# Substitutions in a minibinder against an alphaproteobacterial N-acetyltransferase domain-containing protein

Target sequence: MNSIVVREILPSELALLASLYGECFADSYPEPATYSLLRTPGAWCHIAFGDVDDTPLGFSIGRAILDEAELLSIGALTSARRRGVATALLQANFISAQCMGARMIHLEVGEDNPGAVLLYRKLGFRMTGRRENYYLRANRRRVAAILMTAELSDEN

Starting binder sequence: MKAEIIKQALARLFREFWPAKHRLLMAVKDPKLFKKGEKALDKLEEKSEKKLVKLVKKAGGDPDKALEKFYKKVEKKQNKIIDKMAEKQ

Predicted starting complex, target first:
């Protein structure tokens, strides 16, 4: 049985984060740019691992400001799909946001990603808005963002 | 009362600039163009902060409609910065 372990990134793992970014999004990025996202006050970064072999499986980045949080980015390796990695990362983000005092968590997702929208709805997110012509995709196409929010509860 | 409105409006402004930097990261692969775009977004954020405070202080009543219009205007400027950098690469 392979379970998923999610924990906060260590300072020694910044290169791992950059690698996961590249693998999850099938592209190359300026490595210093991925680090700049984490320098923002209130930010956290999680890495998901397989608990038996410590294989990195995915990541997420979020932040809290005052009583509201946001999920900036989430990615799972293609080889780790259907193992619940994204769910585990989202649940860790809820915990981190609650620990920071947030009462809600927001995200933005492209309308061209209905699978992610369905996952977020299953985990308690509701659509709260839409931003037209928000993401720039390949071939210069623009895609709307769906805005979603989940309430964070003190209840267990 | 206006102080609490400003505090919450600024928090939203700051929250919304972080995804703009991420959108820049996803759209711009050239490190020099990314850094140029990041600096442009930082300057826009600083200017937007000042304009937001003035907008709330000058509001005669509930500023919600004016704030929503302001955030949409900032978003369009963010998109323009991102587009300009992506076009150059």
């Amino acid at each position: 049985m392979n379970s998923i372990v999610v924990r906060e990134i260590l300072p020694s793992e910044l290169a791992l984060l950059a690698s996961l970014y590249g693998e999850c999004f099938a592209d190359s990025y300026p490595e210093p740019a991925t680090y700049s996202l984490l320098r923002t006050p209130g930010a956290w970064c999680h890495i998901a691992f397989g608990d038996v072999d410590d294989t990195p499986l995915g990541f997420s980045i979020g932040r809290a400001i005052l009583d509201e949080a946001e999920l900036l980015s989430i990615g799972a390796l293609t080889s780790a799909r259907r193992r619940g990695v994204a769910t585990a990362l989202l649940q860790a983000n809820f915990i981190s946001a609650q620990c920071m005092g947030a009462r809600m968590i927001h995200l933005e997702v492209g309308e061209d990603n209905p699978g992610a929208v369905l996952l977020y709805r299953k985990l308690g997110f509701r659509m709260t808005g839409r931003r037209e012509n928000y993401y720039l995709r390949a071939n210069r196409r623009r895609v709307a963002a769906i805005l979603m929010t989940a309430e964070l509860s003190d209840e267990n | 009362m206006k102080a609490e409105i400003i505090k919450q409006a600024l928090a939203r402004l700051f929250r919304e600039f972080w995804p703009a930097k991420h959108r820049l990261l996803m759209a711009v692969k050239d490190p020099k163009l990314f850094k140029k775009g990041e600096k442009a977004l930082d300057k826009l954020e600083e200017k937007s902060e000042k304009k937001l405070v003035k907008l709330v202080k000058k509001a005669g009543g509930d500023p919600d409609k004016a704030l929503e219009k302001f955030y949409k205007k900032v978003e369009k400027k963010q998109n323009k910065i991102i587009d300009k950098m992506a076009e150059k690469q």

All structures and outcomes below come from computation, not from laboratory measurement.

## Helix 1 against the target's strands and loops

The Q8R+P19F variant was predicted to bind more tightly than the starting binder. In helix 1, F19 kept the proline's contacts with target E70, L72 and E108 and also reached L107, suggesting that the ring filled this surface better. R8 only brushed target E68. Neither substitution was tested alone, and both entered the parent sequence, the basis for subsequent variants.

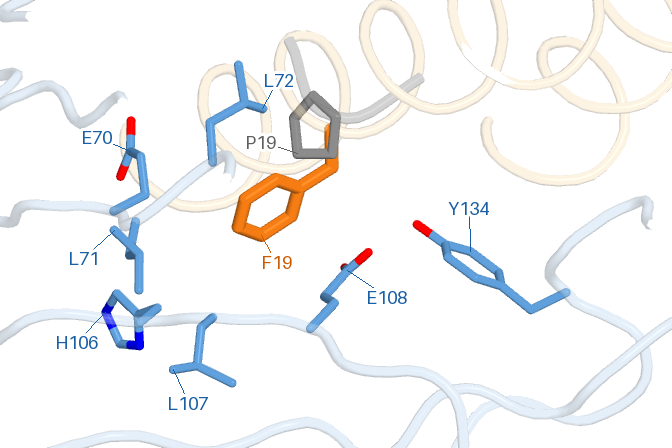
P19F near target E70, L72, L107 and E108, with the old side chain gray, the new one orange and target residues blue. Only one of the repeated predictions is pictured each time, with dashes for its possible hydrogen bonds; only those that persist from model to model count as bonds in the text.

R12Y+R15H+W18E was predicted to diminish binding sharply. Binder W18 had lain against target T40, I61, G62, R63, E70 and L72 and hydrogen-bonded to the L37 backbone, whereas glutamate reached only T40 and R63. H15 gave up the arginine's salt bridge to target E68. New hydrogen bonds, from Y12 to target R131 and H15 to R63 and E70, apparently could not compensate.

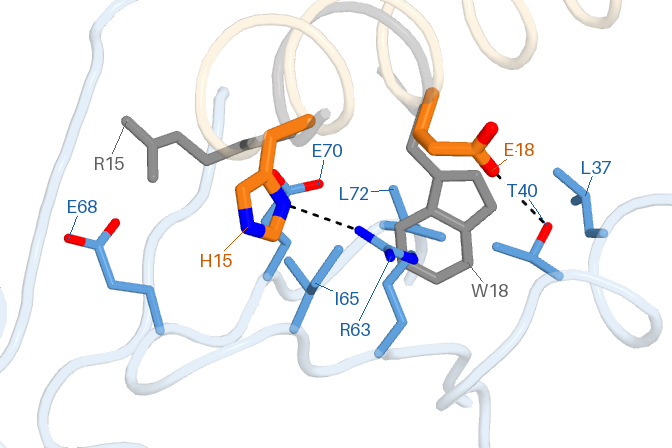
W18E and R15H near target L37, T40, R63, E68 and E70.

A11N+R23Y came out far behind in the prediction. Binder position 11 still touched target L66. Y23 rested on target Y134 and Y135 as the arginine had, but hydrogen-bonded to the backbone of L136 instead of Y134, possibly a poorer anchor.

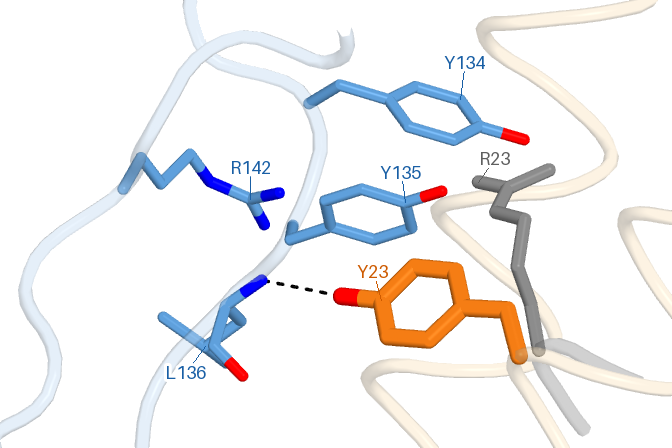
R23Y beside target Y134, Y135 and L136.

M26L+D83E was predicted to be harmless but offered no gain, so the parent sequence was kept. L26 retained the methionine's contact with target F25 while losing Y29. In helix 3, E83 preserved the charge and the salt bridge to target R142.

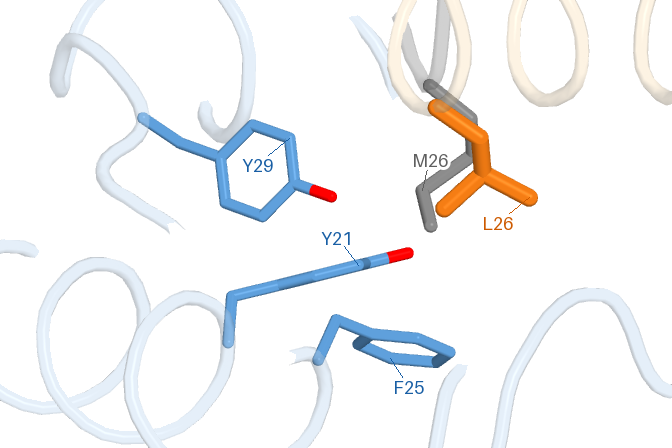
M26L beside target Y21, F25 and Y29.

R23V alone was predicted to destabilize the complex severely. Valine still touched target Y134 and Y135, but its side chain could not hydrogen-bond to the Y134 backbone. Nonpolar contact here therefore seemed insufficient without the arginine's long reach and polar tip.

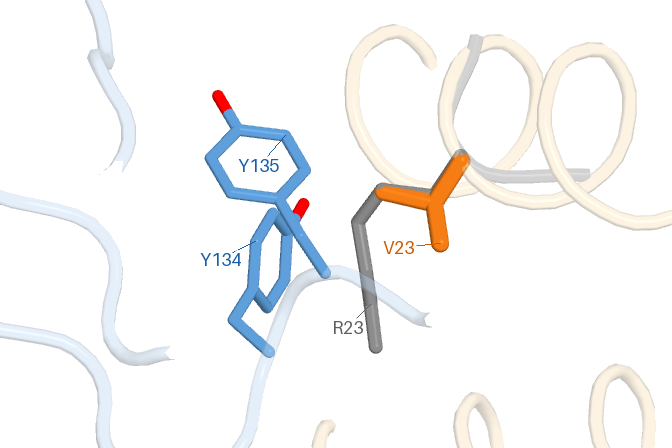
R23V beside target Y134 and Y135.

The R8N+F19W+F34V variant was predicted to bind much more weakly. W19 touched target H106 but lost L72, perhaps because the larger ring fitted poorly. N8 removed a positive charge near target E68, and in helix 2, V34 contacted target Y29 instead of A33. Any of these could have contributed.

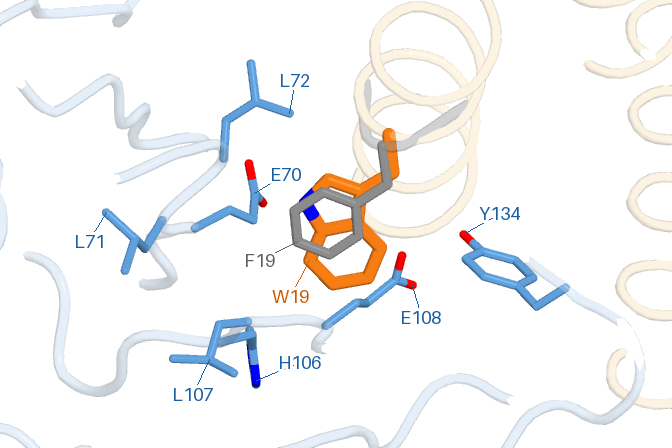
F19W among target E70, L72, H106, L107 and E108.

L10V+R23W was predicted to be very harmful. Binder position 10 had no lasting target contact with either residue. W23 spread across target Y134, Y135 and L136 but lacked the hydrogen bond to Y134, again suggesting that packing could not replace the arginine's polar interaction.

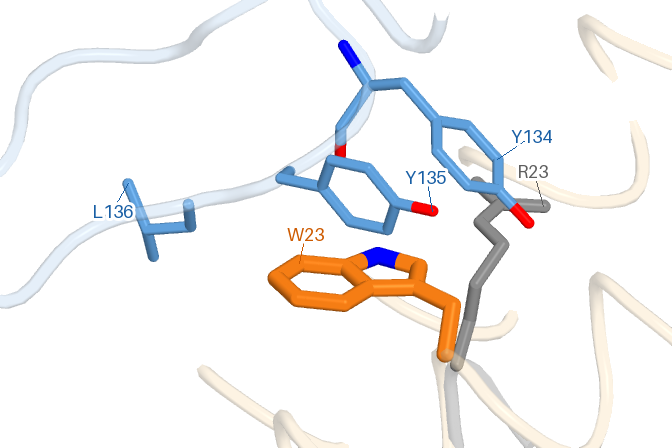
R23W against target Y134, Y135 and L136.

## Helices 2 and 3 and the loop after helix 1

E75Y was predicted to boost binding and joined the parent sequence. In helix 3, the glutamate's salt bridge to target R131 gave way to a ring lying against R131 and Y134. Nearby, binder N79 gained hydrogen bonds to the target's N133 and Y134 backbone. The tyrosine may have seated the helix better against this loop.

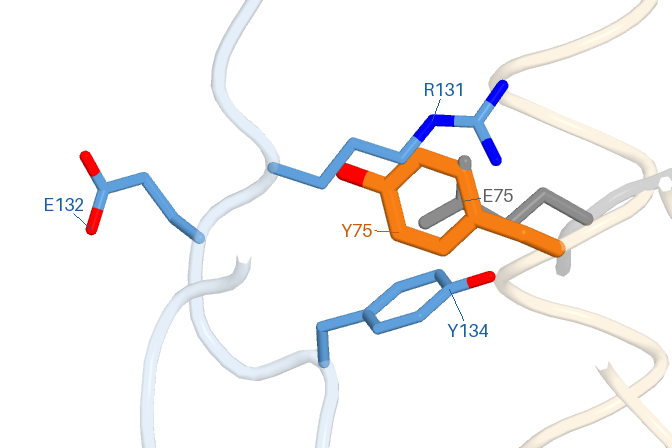
E75Y beside target R131, E132 and Y134.

With K29L, the binder was predicted to bind far more weakly. The loop lysine had formed a salt bridge with target D27, whereas leucine found no stable partner. Binder W18 also lost its hydrogen bond to the target L37 backbone. The likely cost was a loop contact removed with nothing in its place.

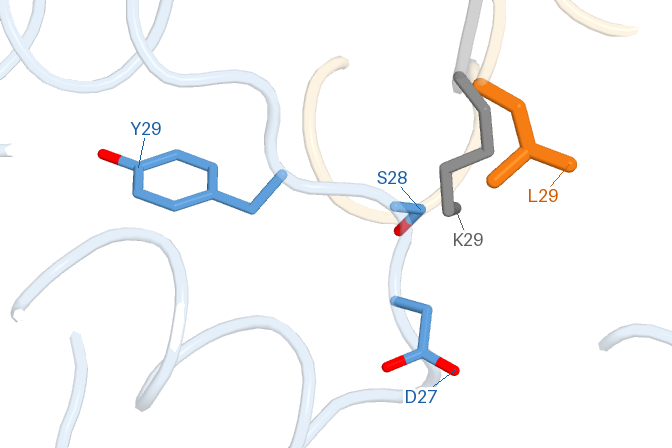
K29L near target D27, S28 and Y29.

E16L+E38L+Y75L came out behind in the prediction. The leucines at binder positions 16 and 38 forfeited a salt bridge to target R131 and a hydrogen bond to S36, respectively. L75 still touched target R131 but no longer Y134. The variant thus lost both polar and aromatic contacts, whose costs could not be separated.

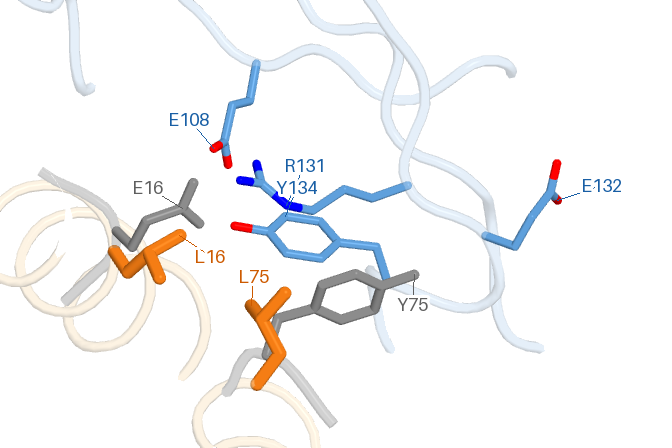
Y75L and E16L near target E108, R131 and Y134.

F14K+K29P+P31L was predicted to stabilize the complex, and all three substitutions were carried forward. K14 kept the backbone hydrogen bond to target R63 and added contact with I65. P29 rested on target Y29, while L31 extended the contact at target P30 to P32. The salt bridge to target D27 was evidently dispensable in this setting, perhaps because proline, unlike leucine, supplied another contact and stiffened the loop.

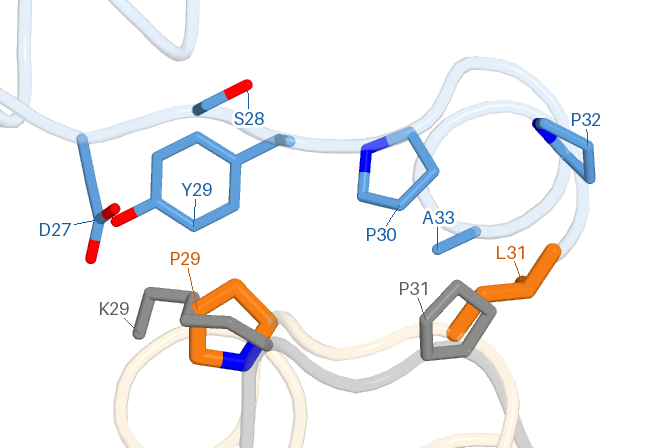
K29P and P31L near target D27, Y29, P30 and P32.

## The contact face of helix 1 and its neighbors

R15S+W18V was predicted to destabilize the complex greatly. Of the tryptophan's broad footprint, V18 retained only target T40 and L72. S15 hydrogen-bonded to target R63 and E70 but lost E68 and H106. As with the earlier substitutions at these positions, smaller side chains appeared unable to fill the site.

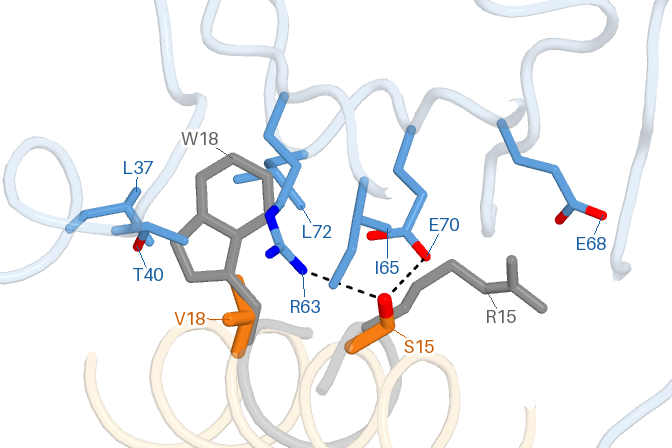
W18V and R15S near target T40, R63, E68, E70 and L72.

R23I+A27M fell far behind in the prediction, and the binder could not be placed reliably on the target. In the parent sequence, R23 had hydrogen-bonded to target Y134 and A27 had touched L136. The result matched the other replacements of R23, although no new contacts could be interpreted.

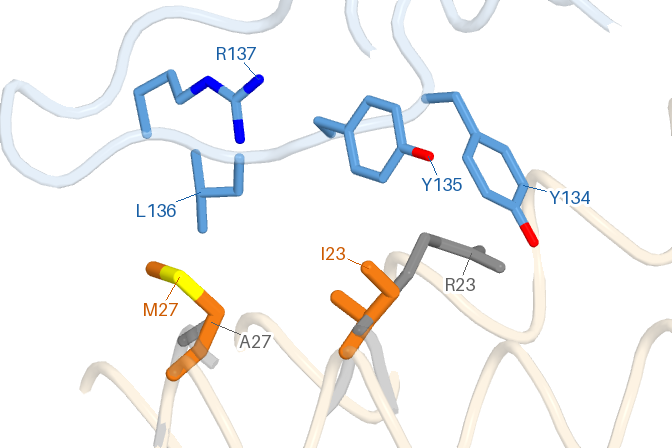
R23I and A27M near target Y134, Y135 and L136.

R8K+K14Q was predicted to diminish binding substantially. In the current parent sequence, R8 formed salt bridges with target D67 and E68, whereas lysine merely grazed L66 despite its equal charge. Q14 kept the backbone hydrogen bond to target R63 but lost I65. Arginine's broad charged group may have suited the acidic pair better, though its contribution was not isolated.

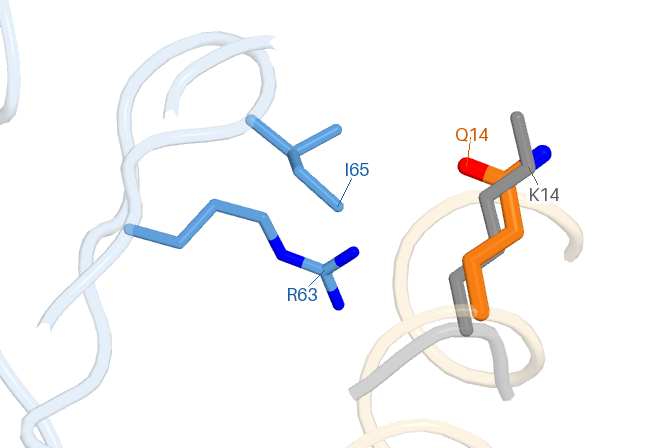
K14Q beside target R63 and I65.

L25V+F34N+I82P was predicted to be highly harmful and yielded no trustworthy binding arrangement. Binder L25 had contacted target Y29, A33, T34 and L37, and F34 had touched A33. Reduced nonpolar packing and a proline disrupting helix 3 were both plausible causes, but no contacts were available to distinguish them.

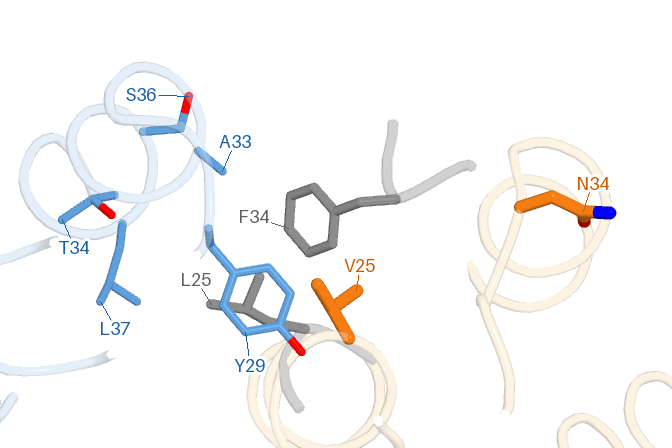
L25V and F34N near target Y29, A33, T34 and L37.

## The interface as a whole

The best design carried Q8R+F14K+P19F+K29P+P31L+E75Y. It was predicted to bind much more tightly than the starting binder, with a confidently modelled interface.

Final binder sequence: MKAEIIKRALARLKREFWFAKHRLLMAVPDLKLFKKGEKALDKLEEKSEKKLVKLVKKAGGDPDKALEKFYKKVYKKQNKIIDKMAEKQ

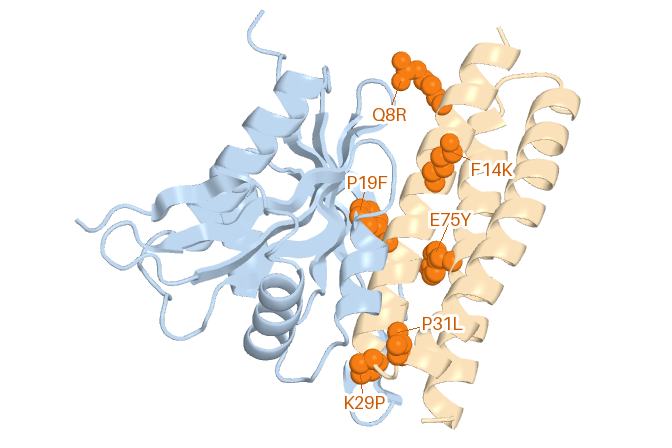
The final complex, with the target pale blue, the binder pale orange and side chains that differ from the start shown as orange spheres.

The predictions favored a helix 1 with large rings at its center: W18 spanning target T40, R63 and L72, and F19 against L72 and E108. Arginines flanked them, with R8 and R15 facing the acidic D67 and E68 region of the target. The clearest requirement was R23, hydrogen-bonded to target Y134, since every variant replacing it fell far behind.

At the edges, the predictions favored a tyrosine at binder position 75 against target R131 and Y134, and nonpolar contacts from L25, P29 and L31 along the target's Y29 to L37 stretch. K14, P29 and L31 were supported only as a group, and conservative changes at 26 and 83 were tolerated together. The changes to avoid were nonpolar or aromatic residues at 23, leucine at 29 and, on the evidence of combined substitutions, smaller side chains at 8, 15 and 18, tryptophan at 19 and proline within helix 3.